Sequence changes in a minibinder against a bacterial carrier domain-containing protein

The target is a carrier domain-containing protein from bacteria.

Target sequence: MNRVIPEQVRNFLLTKYAQPIKELGLDTGTVPDDFDFLLQGVIDSFGILEMISAIEDEFHLQLDMATLDAEQITILGPLSRYVAENAKTDPSAGV

Starting binder sequence: DEEVERLVRRFKENFGPRRFPPREERREFLRALKDLAKQLIERFGMSNEEVLRILLRAIREARQ

In silico complex, binder last:
């Protein structure tokens, strides 16, 4: 797989955070794209940065954290799209 | 929020002038962000949203 698409990122995130999402009473299969991880209390501010790092490790890519938008990075859909767009700029995925 | 700006400035001094692609630099960088986030929450009682904005701004400024 040479490219990352938003659905792959979305599925990874929902799997990684399945337990806290289920603790909110939500079904991970029906989480909407406008789900805000920070607003809903699933993770805290540091948790967002840990989430970004986990994405980089899972998909063997490098994200430019200086270009991250704090208002969009906490939302499932926009984050997934951002990752997919930036994944195509990192040729270091050699595994 | 003058003390907040001082903490952010010290963080930028440690990481701002260096541009390293290696993954080990990234781990040190994230550890420093974690320490900064803890200080912002514990010392200044900031909300998670405020801390996230400050951290991402500091990252953006340190790279520039």
């Amino acid at each position: 797989m040479n490219r990352v698409i938003p659905e792959q990122v979305r599925n990874f995130l929902l799997t990684k955070y399945a337990q806290p999402i289920k603790e909110l009473g939500l079904d991970t299969g029906t989480v909407p794209d406008d789900f805000d991880f920070l607003l809903q209390g699933v993770i805290d501010s540091f948790g967002i940065l840990e989430m970004i790092s986990a994405i980089e490790d899972e998909f063997h890519l490098q994200l430019d954290m200086a270009t991250l938008d704090a208002e969009q990075i906490t939302i499932l859909g926009p984050l997934s799209r951002y990752v997919a767009e930036n994944a195509k700029t990192d040729p270091s995925a050699g595994v | 929020d003058e003390e907040v700006e001082r903490l952010v400035r010290r963080f930028k001094e440690n990481f701002g002038p260096r541009r390293f692609p290696p993954r080990e630099e990234r781990r040190e960088f994230l550890r420093a962000l974690k320490d900064l986030a803890k200080q912002l929450i514990e010392r200044f009682g900031m909300s998670n949203e405020e801390v996230l904005r400050i951290l991402l701004r500091a990252i953006r400024e340190a790279r520039q």

All structures and binding outcomes described here come from computation, not measurement.

The first design changes the binder at three helical positions: R26K, L52Y and I59W. Relative to the running best, here the starting sequence, it is predicted to bind worse. Neither binder can be placed reliably on the target, so contacts offer no explanation, and the changes are dropped.

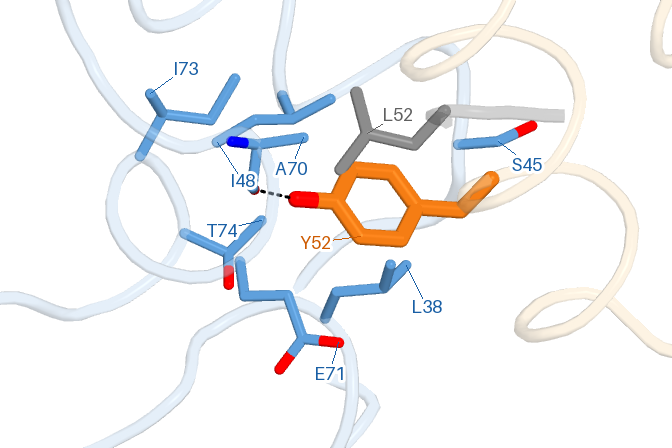
L52Y near target residues including Leu38, Ser45 and Ile48, with the old side chain gray, the new one orange and the target's residues blue. These views use one predicted model apiece and draw its polar contacts as dashes; the description keeps to bonds found in a majority of the models.

The pair L30M and E49R strengthens the modelled association and becomes the running best. The binder now has a defined pose, with Met30 in its second helix against target Phe46 and Leu49. Arg49, in its third helix, forms salt bridges with target Asp36 and Glu71, touches Leu38, and hydrogen-bonds to Thr74 and the Ala70 backbone. Reversing the charge plausibly suits this acidic patch, although either change could contribute.

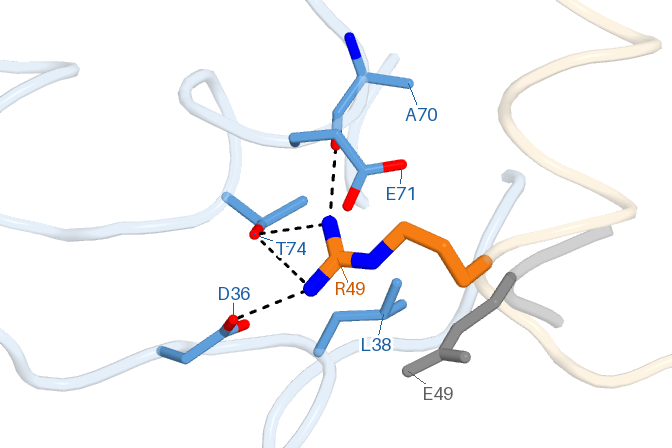
E49R with target Asp36, Leu38, Ala70, Glu71 and Thr74.

With K34R, predicted binding comes out about equal to the running best. The arginine, in the second helix, rests on target Phe46 as the lysine did and adds a salt bridge to target Glu50. This brings no evident benefit, and the change is not kept.

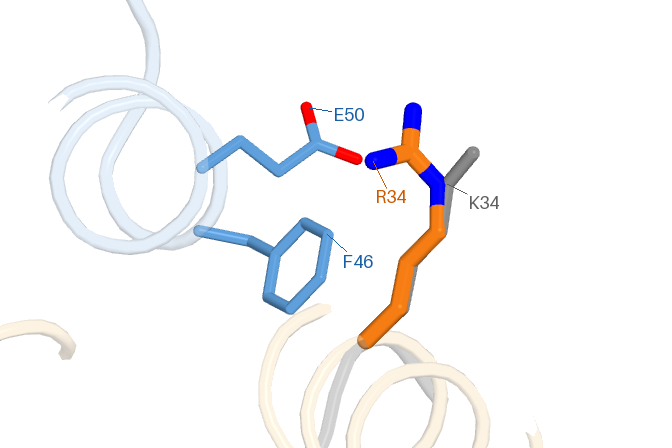
K34R with target Phe46 and Glu50.

When K34R is combined with K38R, computed affinity holds. Binder position 34 stays against target Phe46, while position 38, a turn along the helix, makes no lasting contact with either side chain. Binder Ile59 loses touch with target Leu49. The running best is unchanged.

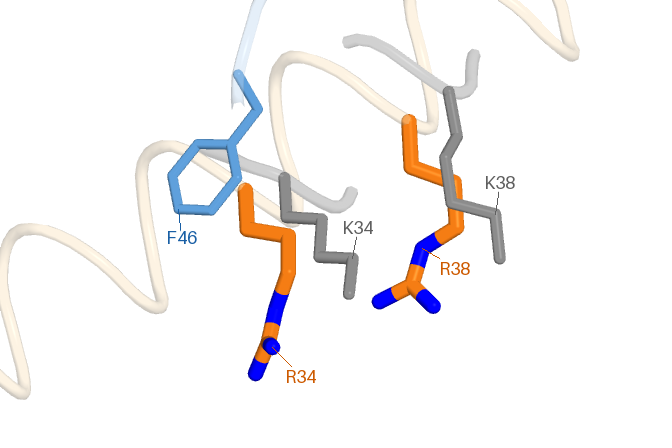
K34R and K38R with target Phe46.

Relative to the running best, K34F is expected to bind worse. The lysine lay against target Phe46, whereas the phenylalanine design has no dependable pose and is discarded. A flexible, positive side chain may suit this spot near target Glu50 better than a rigid ring.

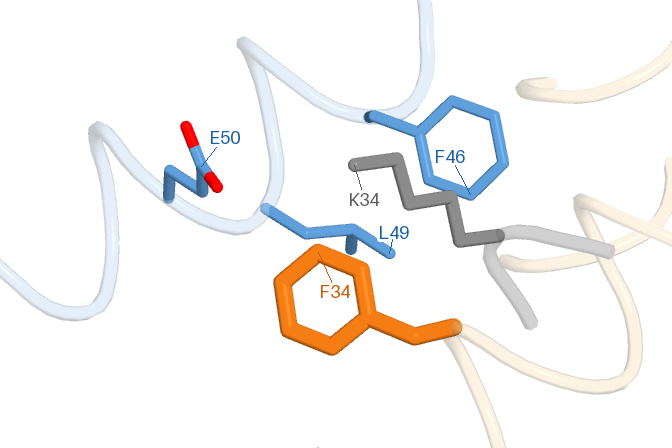
K34F with target Phe46, Leu49 and Glu50.

On its own, R26K strengthens the predicted association and is carried forward. The lysine, in the second helix, keeps the arginine's salt bridge to target Glu56 but lacks its hydrogen bond to target Ser53, and binder Ile59 parts from target Leu49. These contacts do not explain the gain.

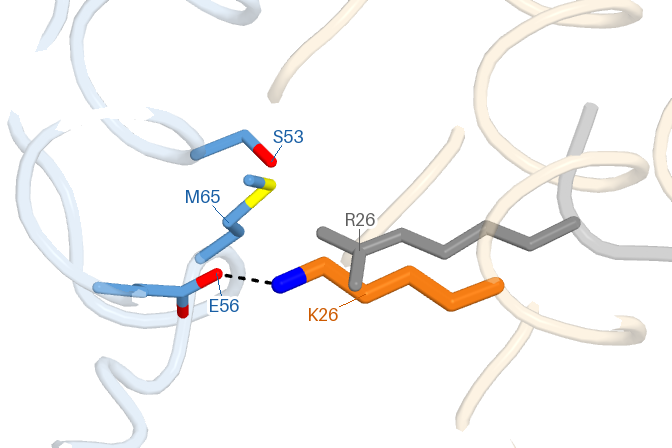
R26K with target Ser53, Glu56 and Met65.

With L33Y and R49M, modelled binding comes out weaker than for the running best, and neither is kept. Binder Tyr33 retains the leucine's contact with target Phe46, adds Ser45 and Leu49, and hydrogen-bonds to the Ser45 backbone. Binder Met49 touches target Leu38 and Ala70 but gives up the arginine's salt bridge to Asp36 and its hydrogen bonds. That loss may outweigh the added packing.

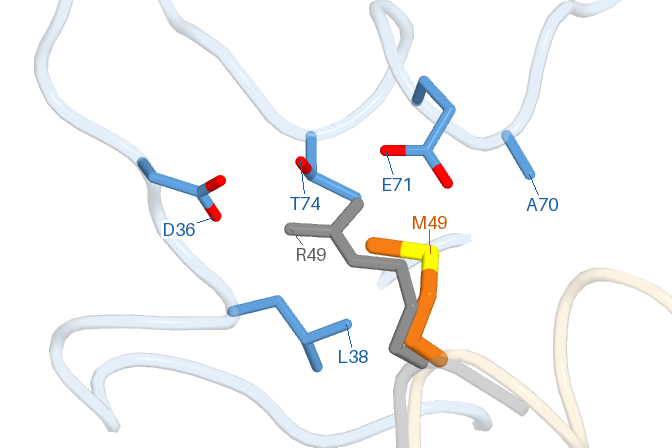
R49M with target Asp36, Leu38, Ala70, Glu71 and Thr74.

As a result of P17G and N48Q, predicted affinity increases, and both join the running best. Binder position 17 lies in a loop and makes no stable contact before or after. Gln48, in the binder's third helix, keeps the asparagine's contacts with target Leu38 and Asp44 and its hydrogen bond to the Ser45 backbone, and adds one to the Ser45 side chain. Binder Ile59 regains target Leu49, while binder Arg63 leaves target Ala66. The longer amide may help, but so may a more flexible loop.

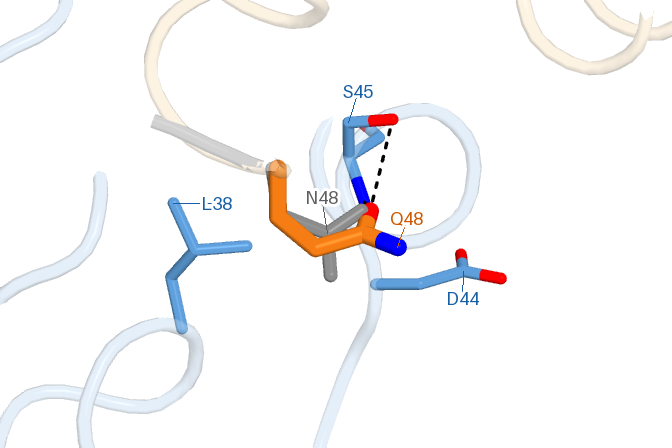
N48Q with target Leu38, Asp44 and Ser45.

Relative to the running best, a design with K26L, K34A and Q48M is predicted to bind far worse. It has no reliable placement and is set aside. Beforehand, binder Lys26 bonded to target Ser53 and Asp57, binder Lys34 lay on target Phe46, and binder Gln48 hydrogen-bonded to target Ser45. Nonpolar replacements probably forfeit the polar links, though the cost of each cannot be separated.

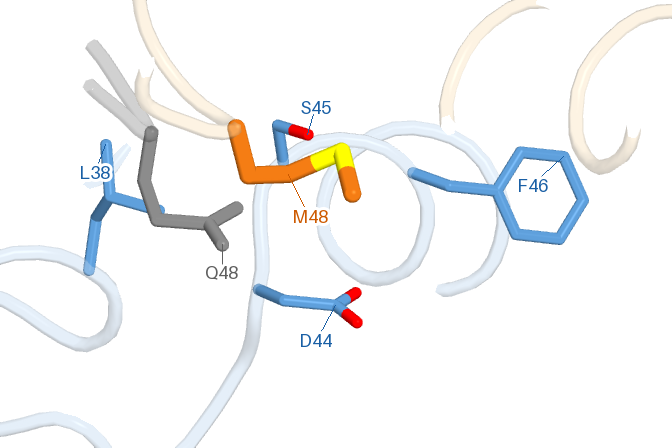
Q48M, laid onto the earlier design's pose, with target Leu38, Asp44, Ser45 and Phe46.

Together, M30R and R53M greatly weaken the modelled association and are dropped. Binder Met30 spanned target Phe46, Leu49 and Glu50, whereas arginine meets only Phe46. In the third helix, binder Met53 merely grazes target Ala70, where the arginine had paired with Glu71. Binder Leu56 also loses target Leu68. Poorer packing and the missing salt bridge are both plausible causes.

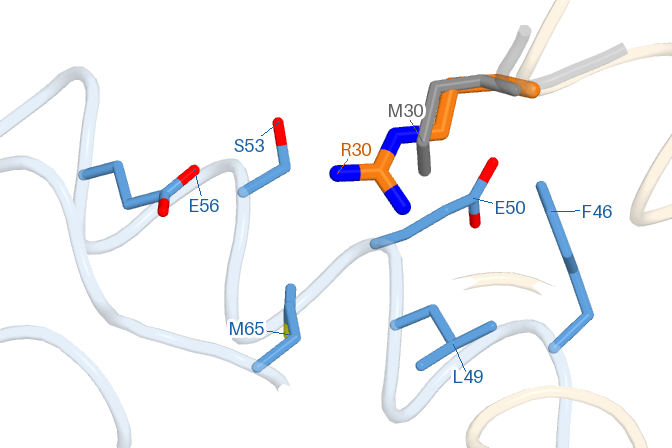
M30R with target residues including Phe46, Leu49 and Glu50.

With N14R, computed binding comes out about level with the running best. Neither side chain at this position in the first helix engages the target steadily, which fits the lack of effect. The binder keeps Asn14.

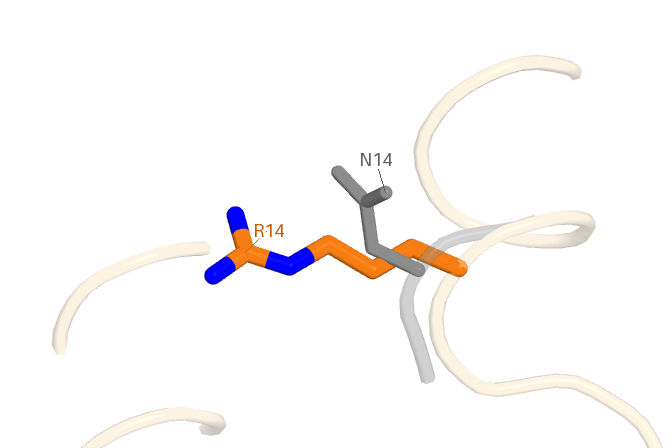
N14R, with no target residue close enough to be drawn.

Following V51Q and R60V in the third helix, predicted affinity decreases, and the running best stands. Binder Gln51 trades nonpolar contact with target Ser45 for a hydrogen bond. Binder Val60 touches target Met65 as well as Ala66, which the arginine already reached, but binder Leu56 separates from target Leu68. That separation, or the cost of partly burying an amide, could account for the decline.

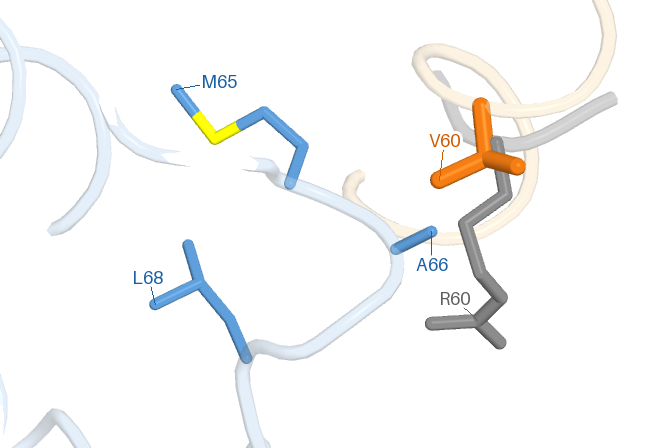
R60V with target Met65, Ala66 and Leu68.

Relative to the running best, M30I is expected to bind far worse, and it is not adopted. Isoleucine keeps the contact with target Phe46 but loses Leu49 and Glu50, just as arginine did. Since this change is made alone, it suggests that being hydrophobic is not enough here, and that methionine's long, unbranched shape matters too.

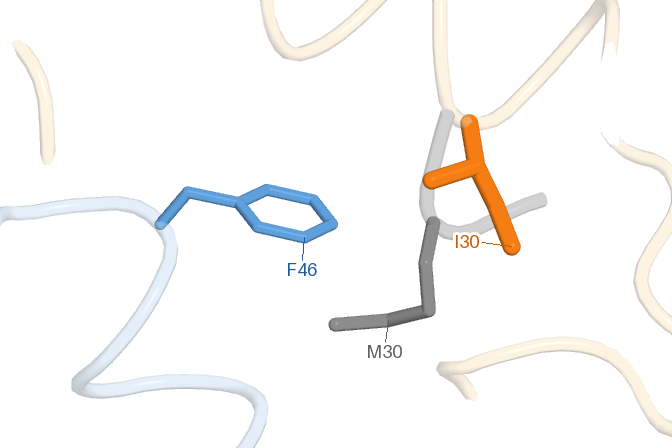
M30I with target Phe46, the old binder laid onto the new pose.

The combination of D1S and K34R strengthens the computed association, and both are retained. Binder position 1 has no persistent contact in either form, and binder Arg34 lies on target Phe46 as the lysine did. The only new contact is between binder Arg53 and target Ala70. K34R was neutral earlier, so D1S or the intervening changes may matter, but the contacts do not settle this.

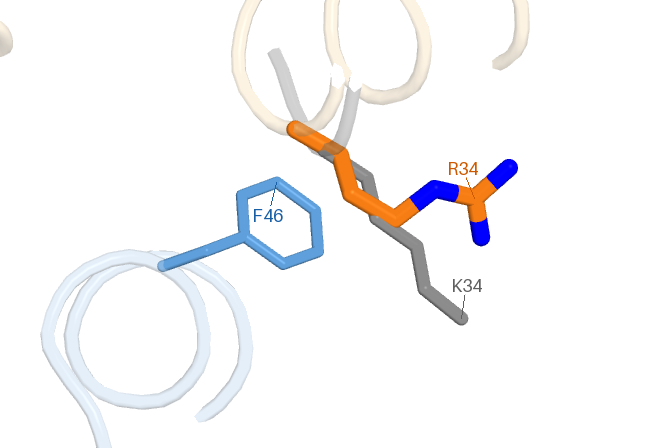
K34R with target Phe46.

With A37W and Q48Y, predicted binding comes out far weaker than for the running best. The design has no trustworthy pose and is discarded. Binder Ala37 only brushed target Ser45 and Phe46, while binder Gln48 fitted against target Leu38 and Asp44 and hydrogen-bonded to Ser45. Two large rings probably crowd this area, besides removing the amide.

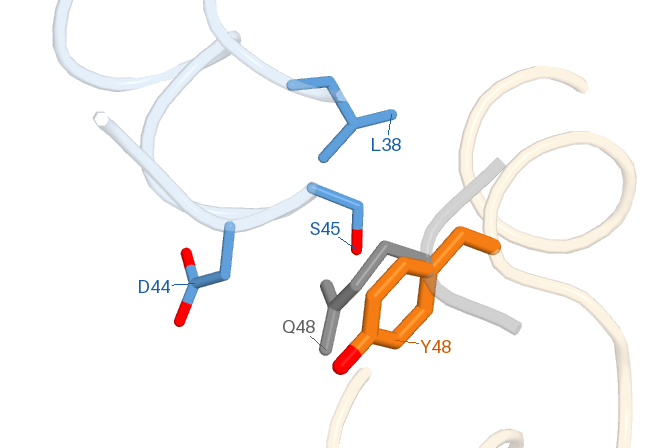
Q48Y with target Leu38, Asp44 and Ser45.

As a result of R49F and R63Y, modelled affinity decreases, so neither is kept. Binder Phe49 touches target Leu38 and Glu71 but lacks the arginine's salt bridges to Asp36 and Glu71 and its hydrogen bonds to Ala70 and Thr74. Binder Tyr63 gives up a salt bridge to target Asp64 and contact with Ala66. Losing these charge pairs seems to outweigh gains elsewhere, such as binder Leu56 reaching target Ile73.

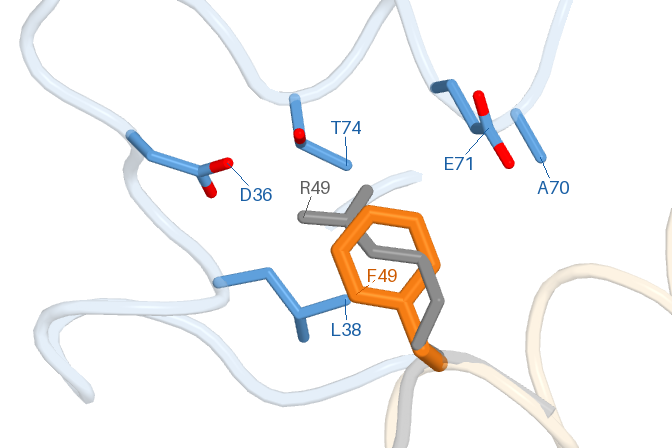
R49F with target Asp36, Leu38, Ala70, Glu71 and Thr74.

Relative to the running best, a design with K12M, M30F and R49E is predicted to bind far worse, and it is dropped. Binder position 12 stays out of the interface. Binder Phe30 keeps methionine's partners and adds target Ser53, and binder Phe20 gains contacts too. Binder Glu49, however, only skims target Leu38 and Leu39, with all the arginine's polar links gone, and binder Arg63 loses its salt bridge to target Asp64. Repulsion from target Asp36 and Glu71 is a likely cause, though it is not isolated.

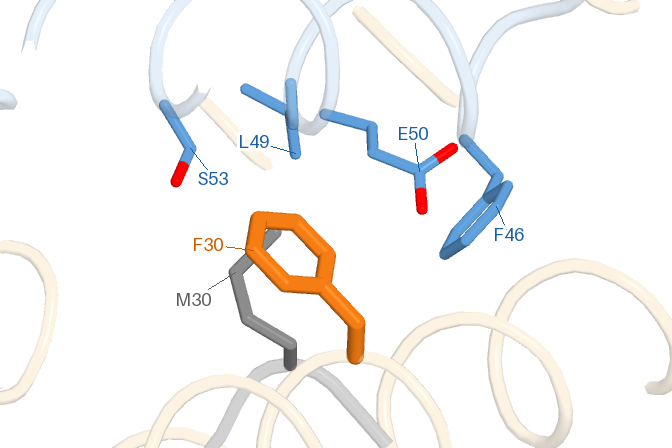
M30F with target Phe46, Leu49, Glu50 and Ser53.

Made together, R31D, L56V and R63V strengthen the predicted association and give a new running best. Binder position 31 holds no contact before or after, and binder Val56 sits against target Leu68 and Ala70 as the leucine did. Binder Val63 exchanges the salt bridge to target Asp64 for contact with Met65, while keeping Ala66. Binder Leu52 gains target Leu49, although binder Arg49 and Arg53 lose target Glu71 and Ala70, respectively. A better nonpolar fit along the third helix may explain the result.

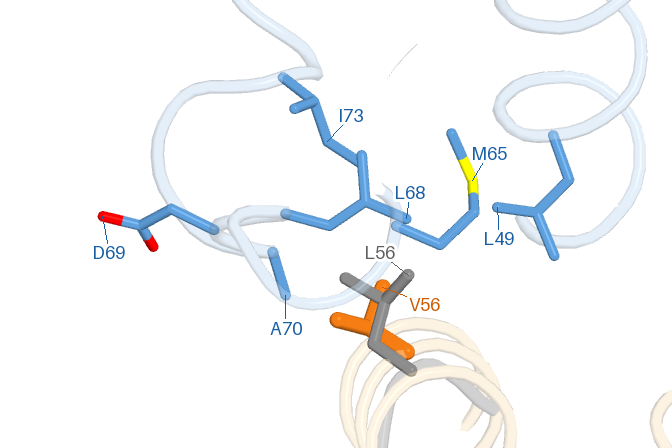
L56V with target residues including Leu68, Ala70 and Ile73.

After R6A and F29L, computed affinity increases, and both are kept. Neither binder position contacts the target consistently, before or after. Binder Phe20 shifts from target Met65 to Gln62, and binder Lys26 loses a salt bridge to target Asp57. The contacts leave the improvement unexplained, and it may be indirect.

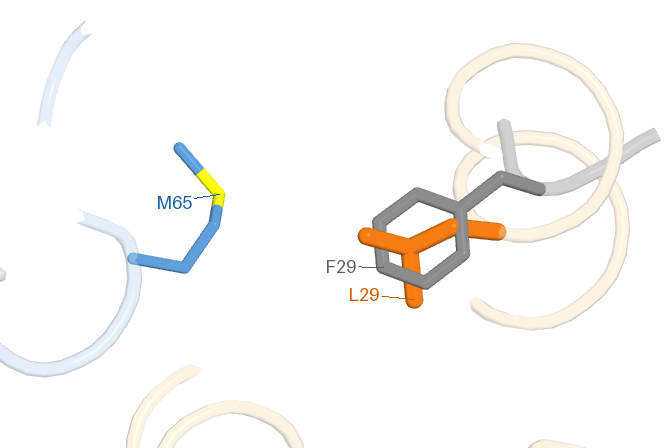
F29L with target Met65.

This last design is the best overall. It is predicted to bind far better than the starting sequence, and its interface is modelled with confidence. It carries D1S, R6A, P17G, R26K, F29L, L30M, R31D, K34R, N48Q, E49R, L56V and R63V.

Final binder sequence: SEEVEALVRRFKENFGGRRFPPREEKRELMDALRDLAKQLIERFGMSQREVLRILVRAIREAVQ

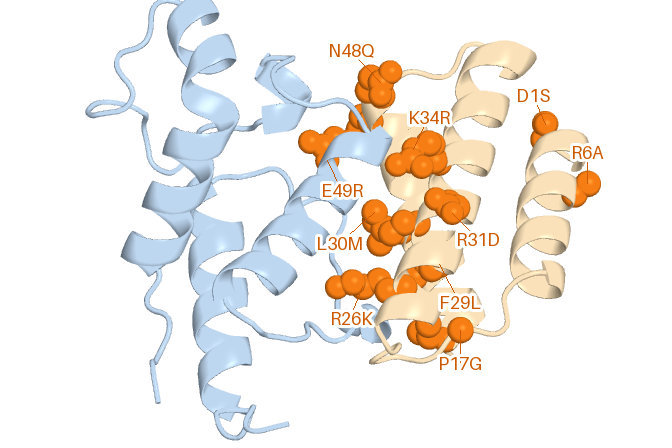
The whole final complex, with the target pale blue, the binder pale orange and side chains that differ from the start as orange spheres.

The predictions favor a binder that covers the target's hydrophobic surface with closely fitting nonpolar side chains. From the binder's second helix, Met30, Leu33 and the stem of Arg34 gather on target Phe46, and methionine at position 30, which also reaches target Leu49 and Glu50, has the clearest support. From its third helix, Leu52, Leu55 and Ile59 meet target Leu49, while its Val56 and Val63 cover the target stretch from Met65 to Ala70.

Around this center, the predictions favor positive side chains facing the target's acidic ones. Binder Arg49 pairs with target Asp36 and hydrogen-bonds to Ala70 and Thr74, and every design that replaces it fares worse, although always alongside other changes. Binder Arg19, Lys26, Arg34 and Arg53 pair with target Asp64, Glu56, Glu50 and Glu71, respectively. An amide at binder position 48, glutamine in the best design, supplies hydrogen bonds to target Ser45, and binder Arg60 bonds to the target backbone at Ala66 and Leu68.

On the evidence of single changes, the predictions disfavor isoleucine at binder position 30 and phenylalanine at 34. Less certainly, from combined changes, they disfavor arginine at 30, nonpolar or acidic residues at 49, large rings at 37 and 48, and removal of the polar groups at 26, 48 and 53.